# Nanobody variants against a polysaccharide export outer membrane protein

The target was the polysaccharide export outer membrane protein from Gammaproteobacteria incertae sedis.

Target sequence, possibly a single domain: MHYLKLTILFAATLILTACSPGMKMDKNIYDGDMSDTILITPDLVKKLNVNHKNNPIYKVGRQDVLSVKVWGDEGLSAVNDNKNANQKVDDLIVQNSGEIFYPYIGNIKVIGKSIEQIRILLTQKLSKYITNPQISVSVSQYHSKRVHIMGEVRRPKTYVITNVPMSLLDATLLGGIDNATADTQQIYVIRRFKKDKPKIYQFNGEFADTMLLAGQFYLKPNDVVFIAPAGVASWNRVISNILPSANLKAATN

Starting nanobody sequence: ELQLVESGGGLVQAGGSLTVSCAASGRTFSINAMGWSRQAPGKERELVAVIDDDGRTMYADTVKGRFTISRDNAKNTLYLQMNSLKPEDTAMYYCAAYVDQPALALYWGQGTQVTVSG

Co-folded model of the target and the binder:
């Protein structure tokens, strides 16, 4: 047998093919990464779901668009309705300051509040100008909460989380796993939380019945779903080097 | 916008069969995958079956071998054939669609009630 191992020599010493060129693999990263990967199992999902309240209340974030409707004074809302033939509701963008602007009452801090809390707050502030105001608040456009789907998928992109929860299974169905090139045993969820060390969850989606377990693992804002390519033995070491993923993508491309 | 309308629910005796369907209508982007979920009173919504854009099917263990998901892409209609029904299958059945768009990618119907007496 002439020497497939010699020609493969290869590529493995050339970090060009297996790893991003701007990333170095060293002993410190390997040691830490192997101990930090959390397998998504039925027990883990059950524990997480018990500790989470079902249907968490959506909290408004930056760049969300709120729809505000006020009854009892056509003059307050008529500036937007009557003077703009294409719009019949007040659409208020949550500014980068975390505020919306509403006529007569000015800037109002809404970031981190539910739509019910915002409705109550607006009712209080507008009652100075309108007798018994009736106010409806909803989110007309969701922008602030996002998840990223990448790796061996047909449609890598960013999806918005709304008031409807998105599971890991939902993300894989949206992205469309490329079964010819993906290692479905290595589906990762990379989760950052402020200053804490990122958590790396691993899911084995090789079998269809285990894939339905992913339907019980709910994604959080800024989660990265990574479907690993086939032919790499362990992506958990490499993934720790690419956290945060946005910085790695900019550095290597 | 995309609308999903479930139909075919009703009352059926234990051991019986029922087919529920979901028609997708409206201005549509490419529908990547579709599925059925159910919610019994006092329980969380659970996934029942999924069919992806390659036609691959997945079933919850509780319905495997009894339920069959299928999809007519020409009609944009999803089906769930339910056989050997049990009282435990009593729930509101919801259709889901996974759409190739960035802003609102997951759509749900209003549901159809399936009640299994016995």
């Amino acid at each position: 047998m002439h020497y497939l191992k010699l020609t493969i020599l290869f590529a493995a010493t050339l970090i060009l093919t297996a790893c991003s060129p701007g990333m170095k693999m060293d002993k410190n990263i390997y040691d830490g990464d192997m101990s930090d990967t959390i397998l998504i199992t039925p027990d883990l999902v059950k524990k997480l779901n018990v500790n989470h309240k079902n249907n968490p209340i959506y909290k408004v974030g930056r760049q969300d668009v709120l729809s505000v409707k006020v009854w009892g004074d056509e003059g307050l809302s008529a500036v937007n309705d009557n003077k703009n033939a294409n719009q019949k509701v007040d659409d208020l963008i949550v500014q980068n300051s975390g505020e919306i602007f509403y006529p007569y009452i000015g800037n109002i801090k809404v970031i981190g509040k539910s739509i019910e809390q915002i409705r109550i707050l607006l009712t209080q502030k507008l009652s100075k100008y309108i007798t018994n105001p009736q106010i409806s608040v909803s989110v007309s456009q969701y922008h602030s909460k996002r998840v990223h789907i990448m790796g061996e998928v047909r449609r890598p992109k960013t999806y918005v989380i709304t008031n409807v929860p998105m599971s890991l299974l939902d993300a894989t169905l949206l992205g469309g796993i490329d079964n010819a090139t993906a290692d479905t045993q290595q589906i990762y969820v990379i989760r950052r939380f402020k200053k804490d060390k990122p958590k790396i969850y691993q899911f084995n989606g090789e079998f269809a019945d285990t894939m339905l377990l992913a339907g019980q693992f709910y994604l959080k804002p800024n989660d990265v779903v990574f479907i690993a390519p086939a032919g790499v033995a362990s992506w958990n070491r490499v993934i720790s080097n690419i956290l945060p993923s946005a910085n790695l993508k900019a550095a290597t491309n | 916008e995309l609308q999903l309308v479930e139909s075919g629910g009703g009352l059926v005796q234990a051991g019986g069969s029922l087919t529920v369907s979901c028609a997708a209508s409206g201005r549509t982007f490419s529908i990547n995958a579709m599925g059925w979920s159910r919610q019994a009173p006092g329980k969380e919504r659970e996934l029942v079956a999924v069919i992806d854009d390659d036609g691959r099917t997945m079933y919850a263990d509780t319905v495997k071998g009894r339920f069959t998901i299928s999809r007519d892409n020409a009609k944009n209609t999803l089906y769930l054939q339910m056989n050997s029904l049990k009282p435990e299958d009593t729930a509101m059945y919801y259709c889901a669609a996974y759409v190739d768009q960035p802003a609102l990618a997951l759509y749900w119907g209003q549901g159809t009630q399936v009640t299994v007496s016995g």

All structures and binding outcomes described here were computed, and none was measured in an experiment.

## 1. N32S + M58K

With each chain numbered sequentially, binder N32 in CDR1 lay against target R155 and hydrogen-bonded to the backbone of target L174. Binder M58 in CDR2 touched target M211 and L212.

Predicted binding was far weaker, so the starting nanobody remained the parent sequence. The variant could not be placed reliably on the target. A charged lysine probably suited the hydrophobic patch poorly, although either substitution could have been responsible.

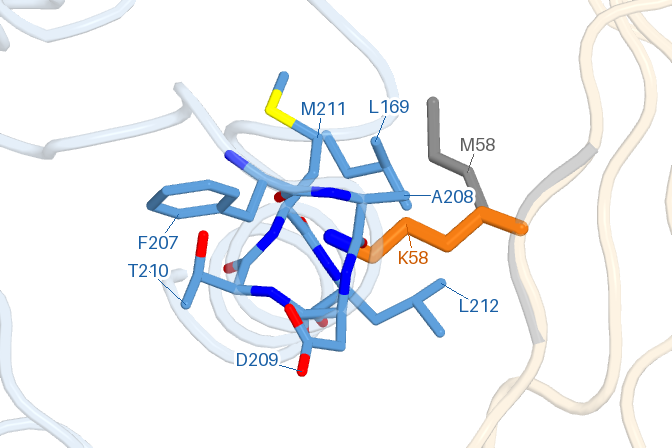
M58K is laid onto the parent sequence's pose near target L169, M211 and L212, with the old side chain gray, the new one orange and target residues blue. Here and below, any dashes link polar atoms that lie close in one sampled model; the text counts only contacts that most of the models share.

## 2. D53P + D54G

In the binder's CDR2, D53 formed salt bridges with target R154 and R155, while D54 paired with target R154.

The calculation strongly disfavored this variant and gave it no dependable binding position. Removing both carboxylates presumably cost the attraction to the arginines, and proline and glycine may also have reshaped the loop.

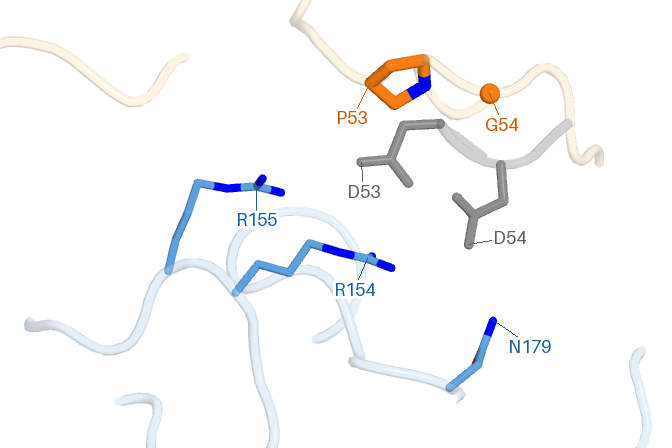
D53P + D54G is shown with target R154, R155 and N179.

## 3. V99G

Binder V99 in CDR3 only grazed target L174.

By the model, the glycine variant was much less likely to bind, and its placement was uncertain. So faint a contact did not explain the loss. Valine may instead have supported the shape of CDR3, which flexible glycine would hold less well.

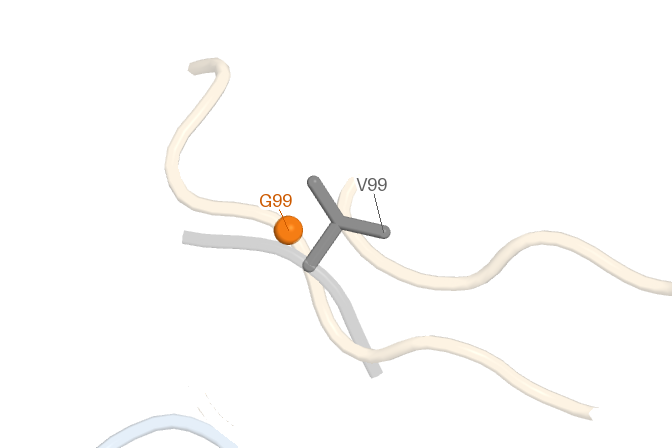
V99G is shown with no target residue near enough to draw.

## 4. L106I

Binder L106, also in CDR3, made glancing contact with target V164, P165 and D170.

The variant was predicted to bind far more weakly, and no reliable complex emerged. The contacts offered little explanation. Isoleucine branches closer to the backbone than leucine, which may have disturbed the loop as it sat in this parent sequence.

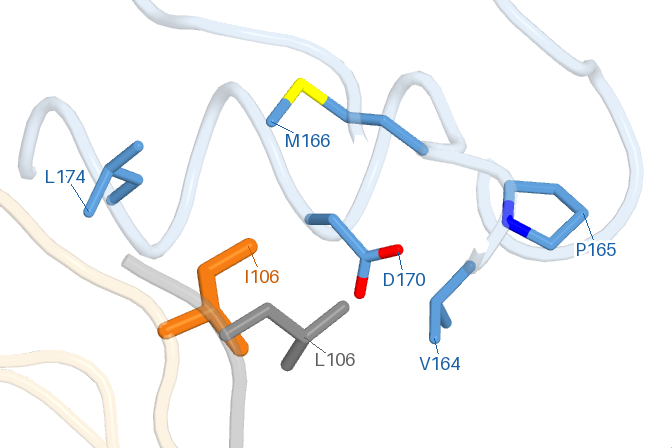
L106I appears beside target V164, P165, M166 and D170.

## 5. M58I + A105S

Binder M58 rested on target M211 and L212, and binder A105 in CDR3 met target Y159 and L174.

Predicted binding was weaker. Both new side chains kept those partners, and binder K64 even gained a salt bridge with target D209, so the contacts did not account for the decline. A stiffer isoleucine or a polar serine could each have fitted these nonpolar surfaces less well.

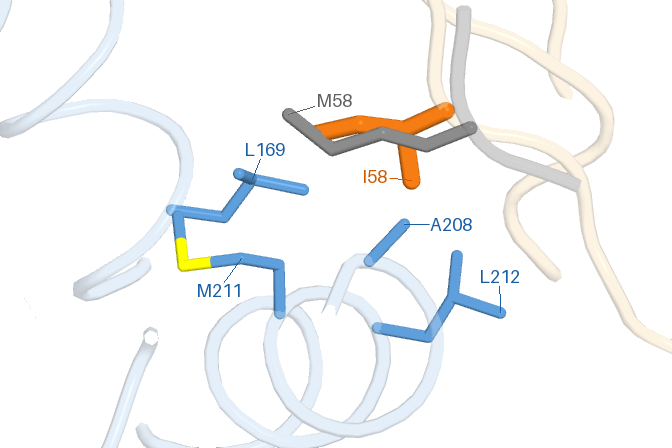
M58I is shown among target L169, A208, M211 and L212.

## 6. A105F

The small methyl group of binder A105 lay against target Y159 and L174.

This variant was predicted to bind more tightly and became the parent sequence. The nanobody shifted, with F105 contacting target M166, D170 and L174. Binder D54 settled against target R154 and binder D61 against target D209, while binder D100 lost its packing with target R155. The large ring probably covered surface that alanine could not reach.

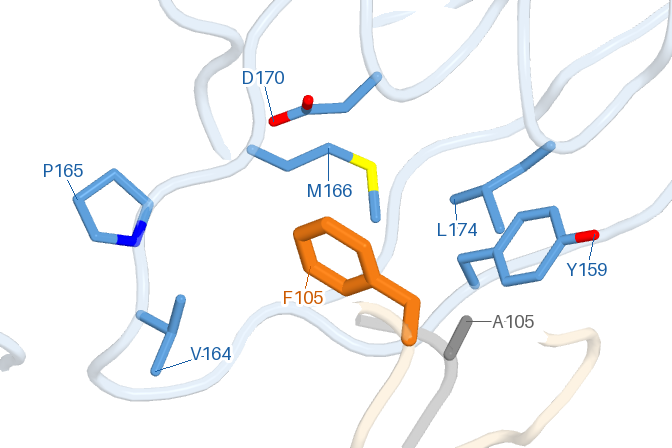
A105F is shown with target Y159, M166, D170 and L174.

## 7. N32S + F105S

Binder N32 still touched target R155 and bonded to the backbone of target L174, while binder F105 covered target M166, D170 and L174.

The pair was disfavored by the calculation. Binder S32 bonded to the backbone of target L173 but left target R155, and binder S105 met target Y159 and L174. The pose shifted, undoing the other contact changes that had accompanied A105F. Losing the ring was a plausible cause, though this variant alone could not separate the substitutions.

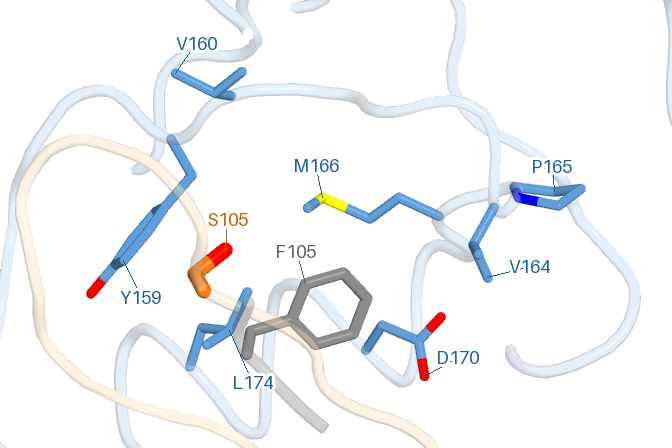
F105S appears near target Y159, V160, M166, D170 and L174.

## 8. F105S

Here only binder F105 changed, where it adjoined target M166, D170 and L174.

The model rated the variant less likely to bind. The nanobody again moved, leaving S105 on target Y159 and L174, and an added contact between binder M58 and target L212 did not compensate. F105S was therefore enough to cause a decline, probably because serine buried less surface.

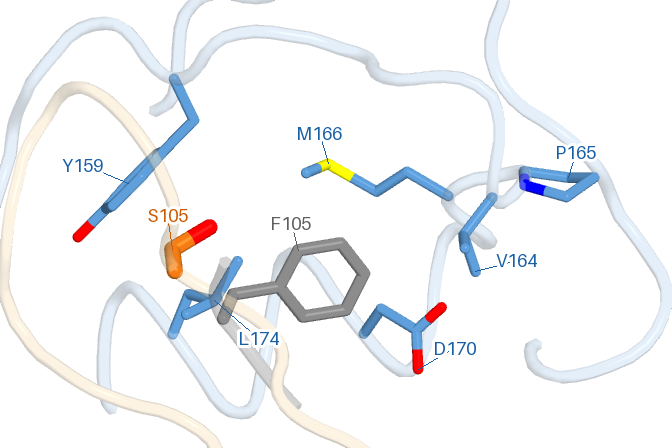
F105S is shown with target Y159, M166, D170 and L174.

## 9. N32T

Binder N32 leaned on target R155 and made its hydrogen bond to the backbone of target L174.

Predicted binding was stronger, and N32T joined A105F in the parent sequence. Binder T32 bonded to the backbone of target L173, as serine had, but also stayed against target R155. Threonine's extra methyl group may have let it combine the hydrogen bond with close packing.

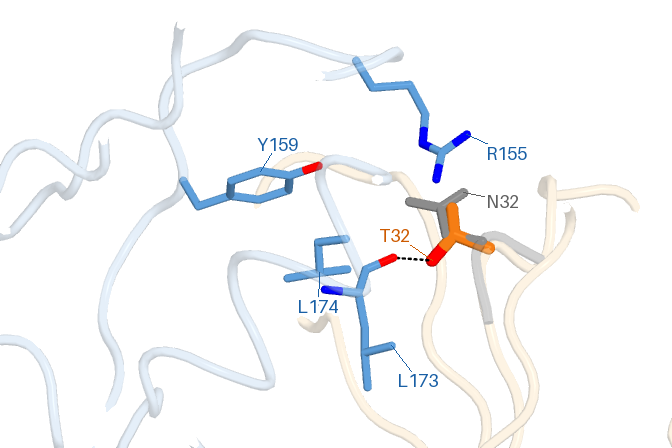
N32T is shown beside target R155, Y159, L173 and L174.

## 10. D54G

Binder D54 lay against target R154 and formed a salt bridge with it.

Predicted binding was essentially unchanged, and the parent sequence was kept. Binder G54 merely brushed target R154. The lost salt bridge apparently added little, perhaps because binder D53 could engage the same arginine. In hindsight, this cast suspicion on D53P in variant 2, although the parent sequence differed there.

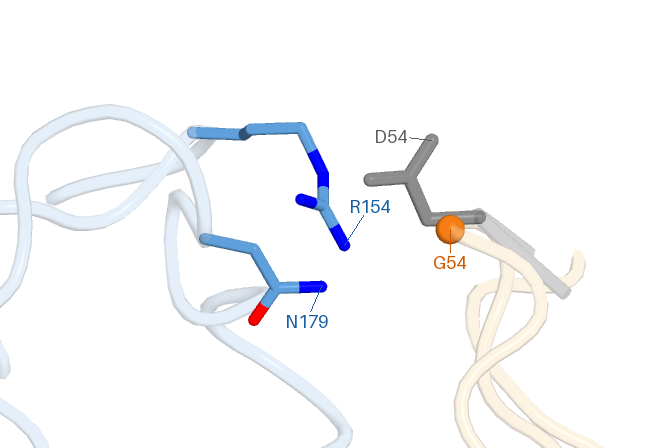
D54G is shown with target R154 and N179.

## 11. Y98R

Binder Y98 in CDR3 hydrogen-bonded to target D170 and nestled against target D170, L173 and L174.

Arginine made the nanobody far less likely to bind, by the model, and left no trustworthy pose. Although arginine can pair with aspartate, it probably could not replace a ring that covered the leucines while positioning a hydroxyl group.

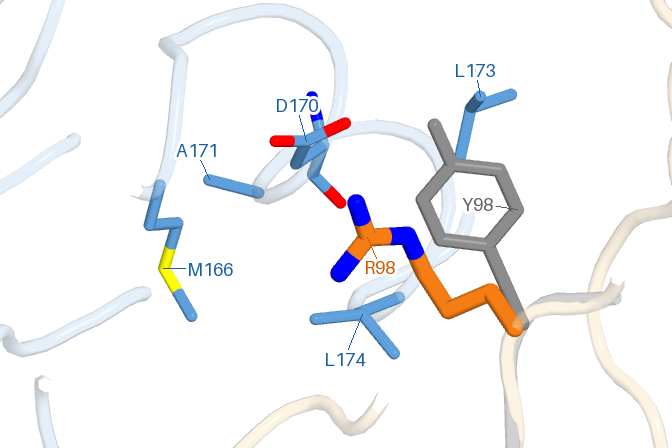
Y98R is laid onto the parent sequence's pose near target D170, L173 and L174.

## 12. P102F

In this parent sequence, binder P102 in CDR3 touched target V160 only lightly.

The substitution was heavily disfavored by the calculation, with no well-defined complex. Proline may have fixed a useful bend in the loop, or phenylalanine may have been too bulky for the space.

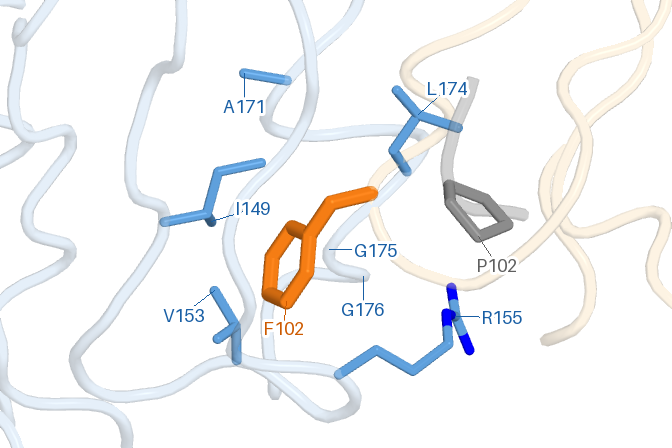
P102F is laid onto the parent sequence's pose near target I149, V153, R155 and L174.

## 13. R56H + M58V

Binder R56 in CDR2 hydrogen-bonded to target N179, and binder M58 reached target L169, A208, M211 and L212.

Predicted binding was much weaker, and the variant found no convincing position. Both replacements were shorter and may have fallen short of their partners, but neither was tested alone.

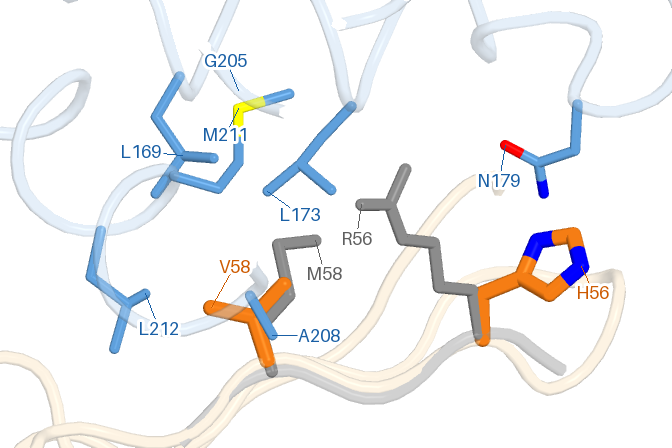
R56H + M58V is laid onto the parent sequence's pose near target L169, N179, M211 and L212.

## 14. F105L

The ring of binder F105 sat against target M166, D170 and L174.

With leucine, the nanobody was predicted to bind more weakly. Binder L105 touched target Y159 and L174, just as alanine and serine had. Hydrophobicity alone thus seemed insufficient, and the size or flatness of the ring probably mattered.

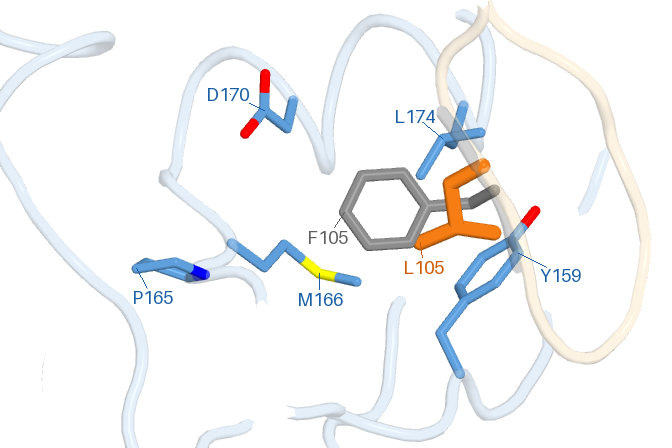
F105L appears with target Y159, M166, D170 and L174.

## 15. D54G + L106I

Binder D54 was salt-bridged to target R154, whereas binder L106 had no persistent target contact in this parent sequence.

The calculation favored the pair, and both substitutions were kept. Binder G54 only skimmed target R154 and N179, and binder I106 scarcely reached target D170. Elsewhere, binder D52 gained a salt bridge with target R154, binder P102 a backbone hydrogen bond with target V160, and binder L104 a contact with target M166. Binder D100 lost a hydrogen bond to target Y159, and binder F105 withdrew from target M166 and D170.

Because D54G alone had been neutral, the gain appeared to need L106I, despite its large penalty in variant 4. With T32, G54 and F105 present in the binder, isoleucine may have helped CDR3 settle differently.

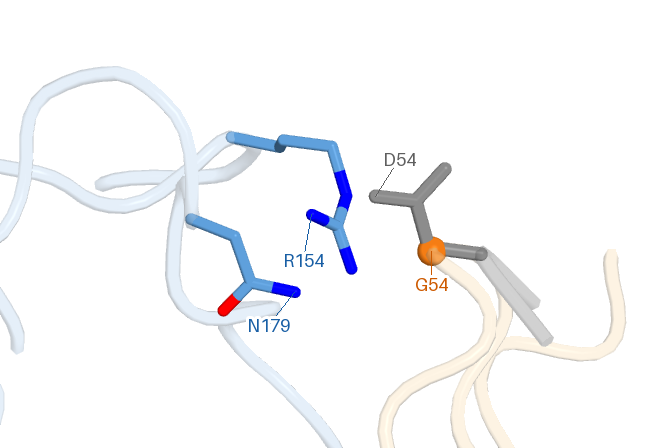
D54G is shown beside target R154 and N179.

## What the predictions favored

The best design overall was variant 15, carrying N32T + D54G + A105F + L106I. It was predicted to bind far more tightly than the starting nanobody, with a confidently modelled interface.

Final sequence: ELQLVESGGGLVQAGGSLTVSCAASGRTFSITAMGWSRQAPGKERELVAVIDDGGRTMYADTVKGRFTISRDNAKNTLYLQMNSLKPEDTAMYYCAAYVDQPALFIYWGQGTQVTVSG

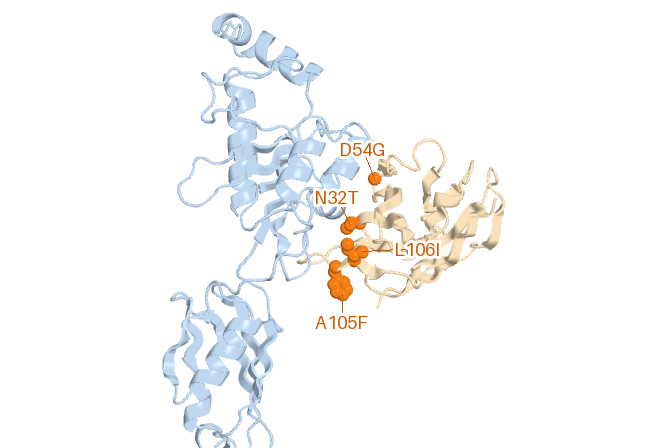
The whole final complex is shown with the target pale blue, the binder pale orange and side chains that differ from the start as orange spheres.

The predictions favored covering target L173 and L174 with a mix of packing and hydrogen bonds. Binder A33 and V50 supplied small nonpolar groups, binder T32 bonded to the target backbone, and binder Y98 added a ring whose hydroxyl reached target D170. Binder M58 offered a long, flexible hydrophobic chain to target L169 and M211.

The target's basic residues were matched by acids: binder D52 and D53 at target R154, binder D53 also at target R155, and binder D100 at target K157. The acid at binder position 54 was dispensable, and binder R56 provided a long hydrogen-bond donor for target N179.

In CDR3, the model favored P102 by the backbone of target V160 and placed binder L104 against target V164, M166 and D170. Phenylalanine was the best residue tried at binder position 105, although it was no longer a main contact in the final complex.

The calculations argued against arginine at binder position 98, glycine at 99, phenylalanine at 102 and smaller residues at 105. Replacing binder D53, R56 or M58 was also disfavored, though only ever tested in pairs. Isoleucine at binder position 106 was favored only alongside the other retained substitutions.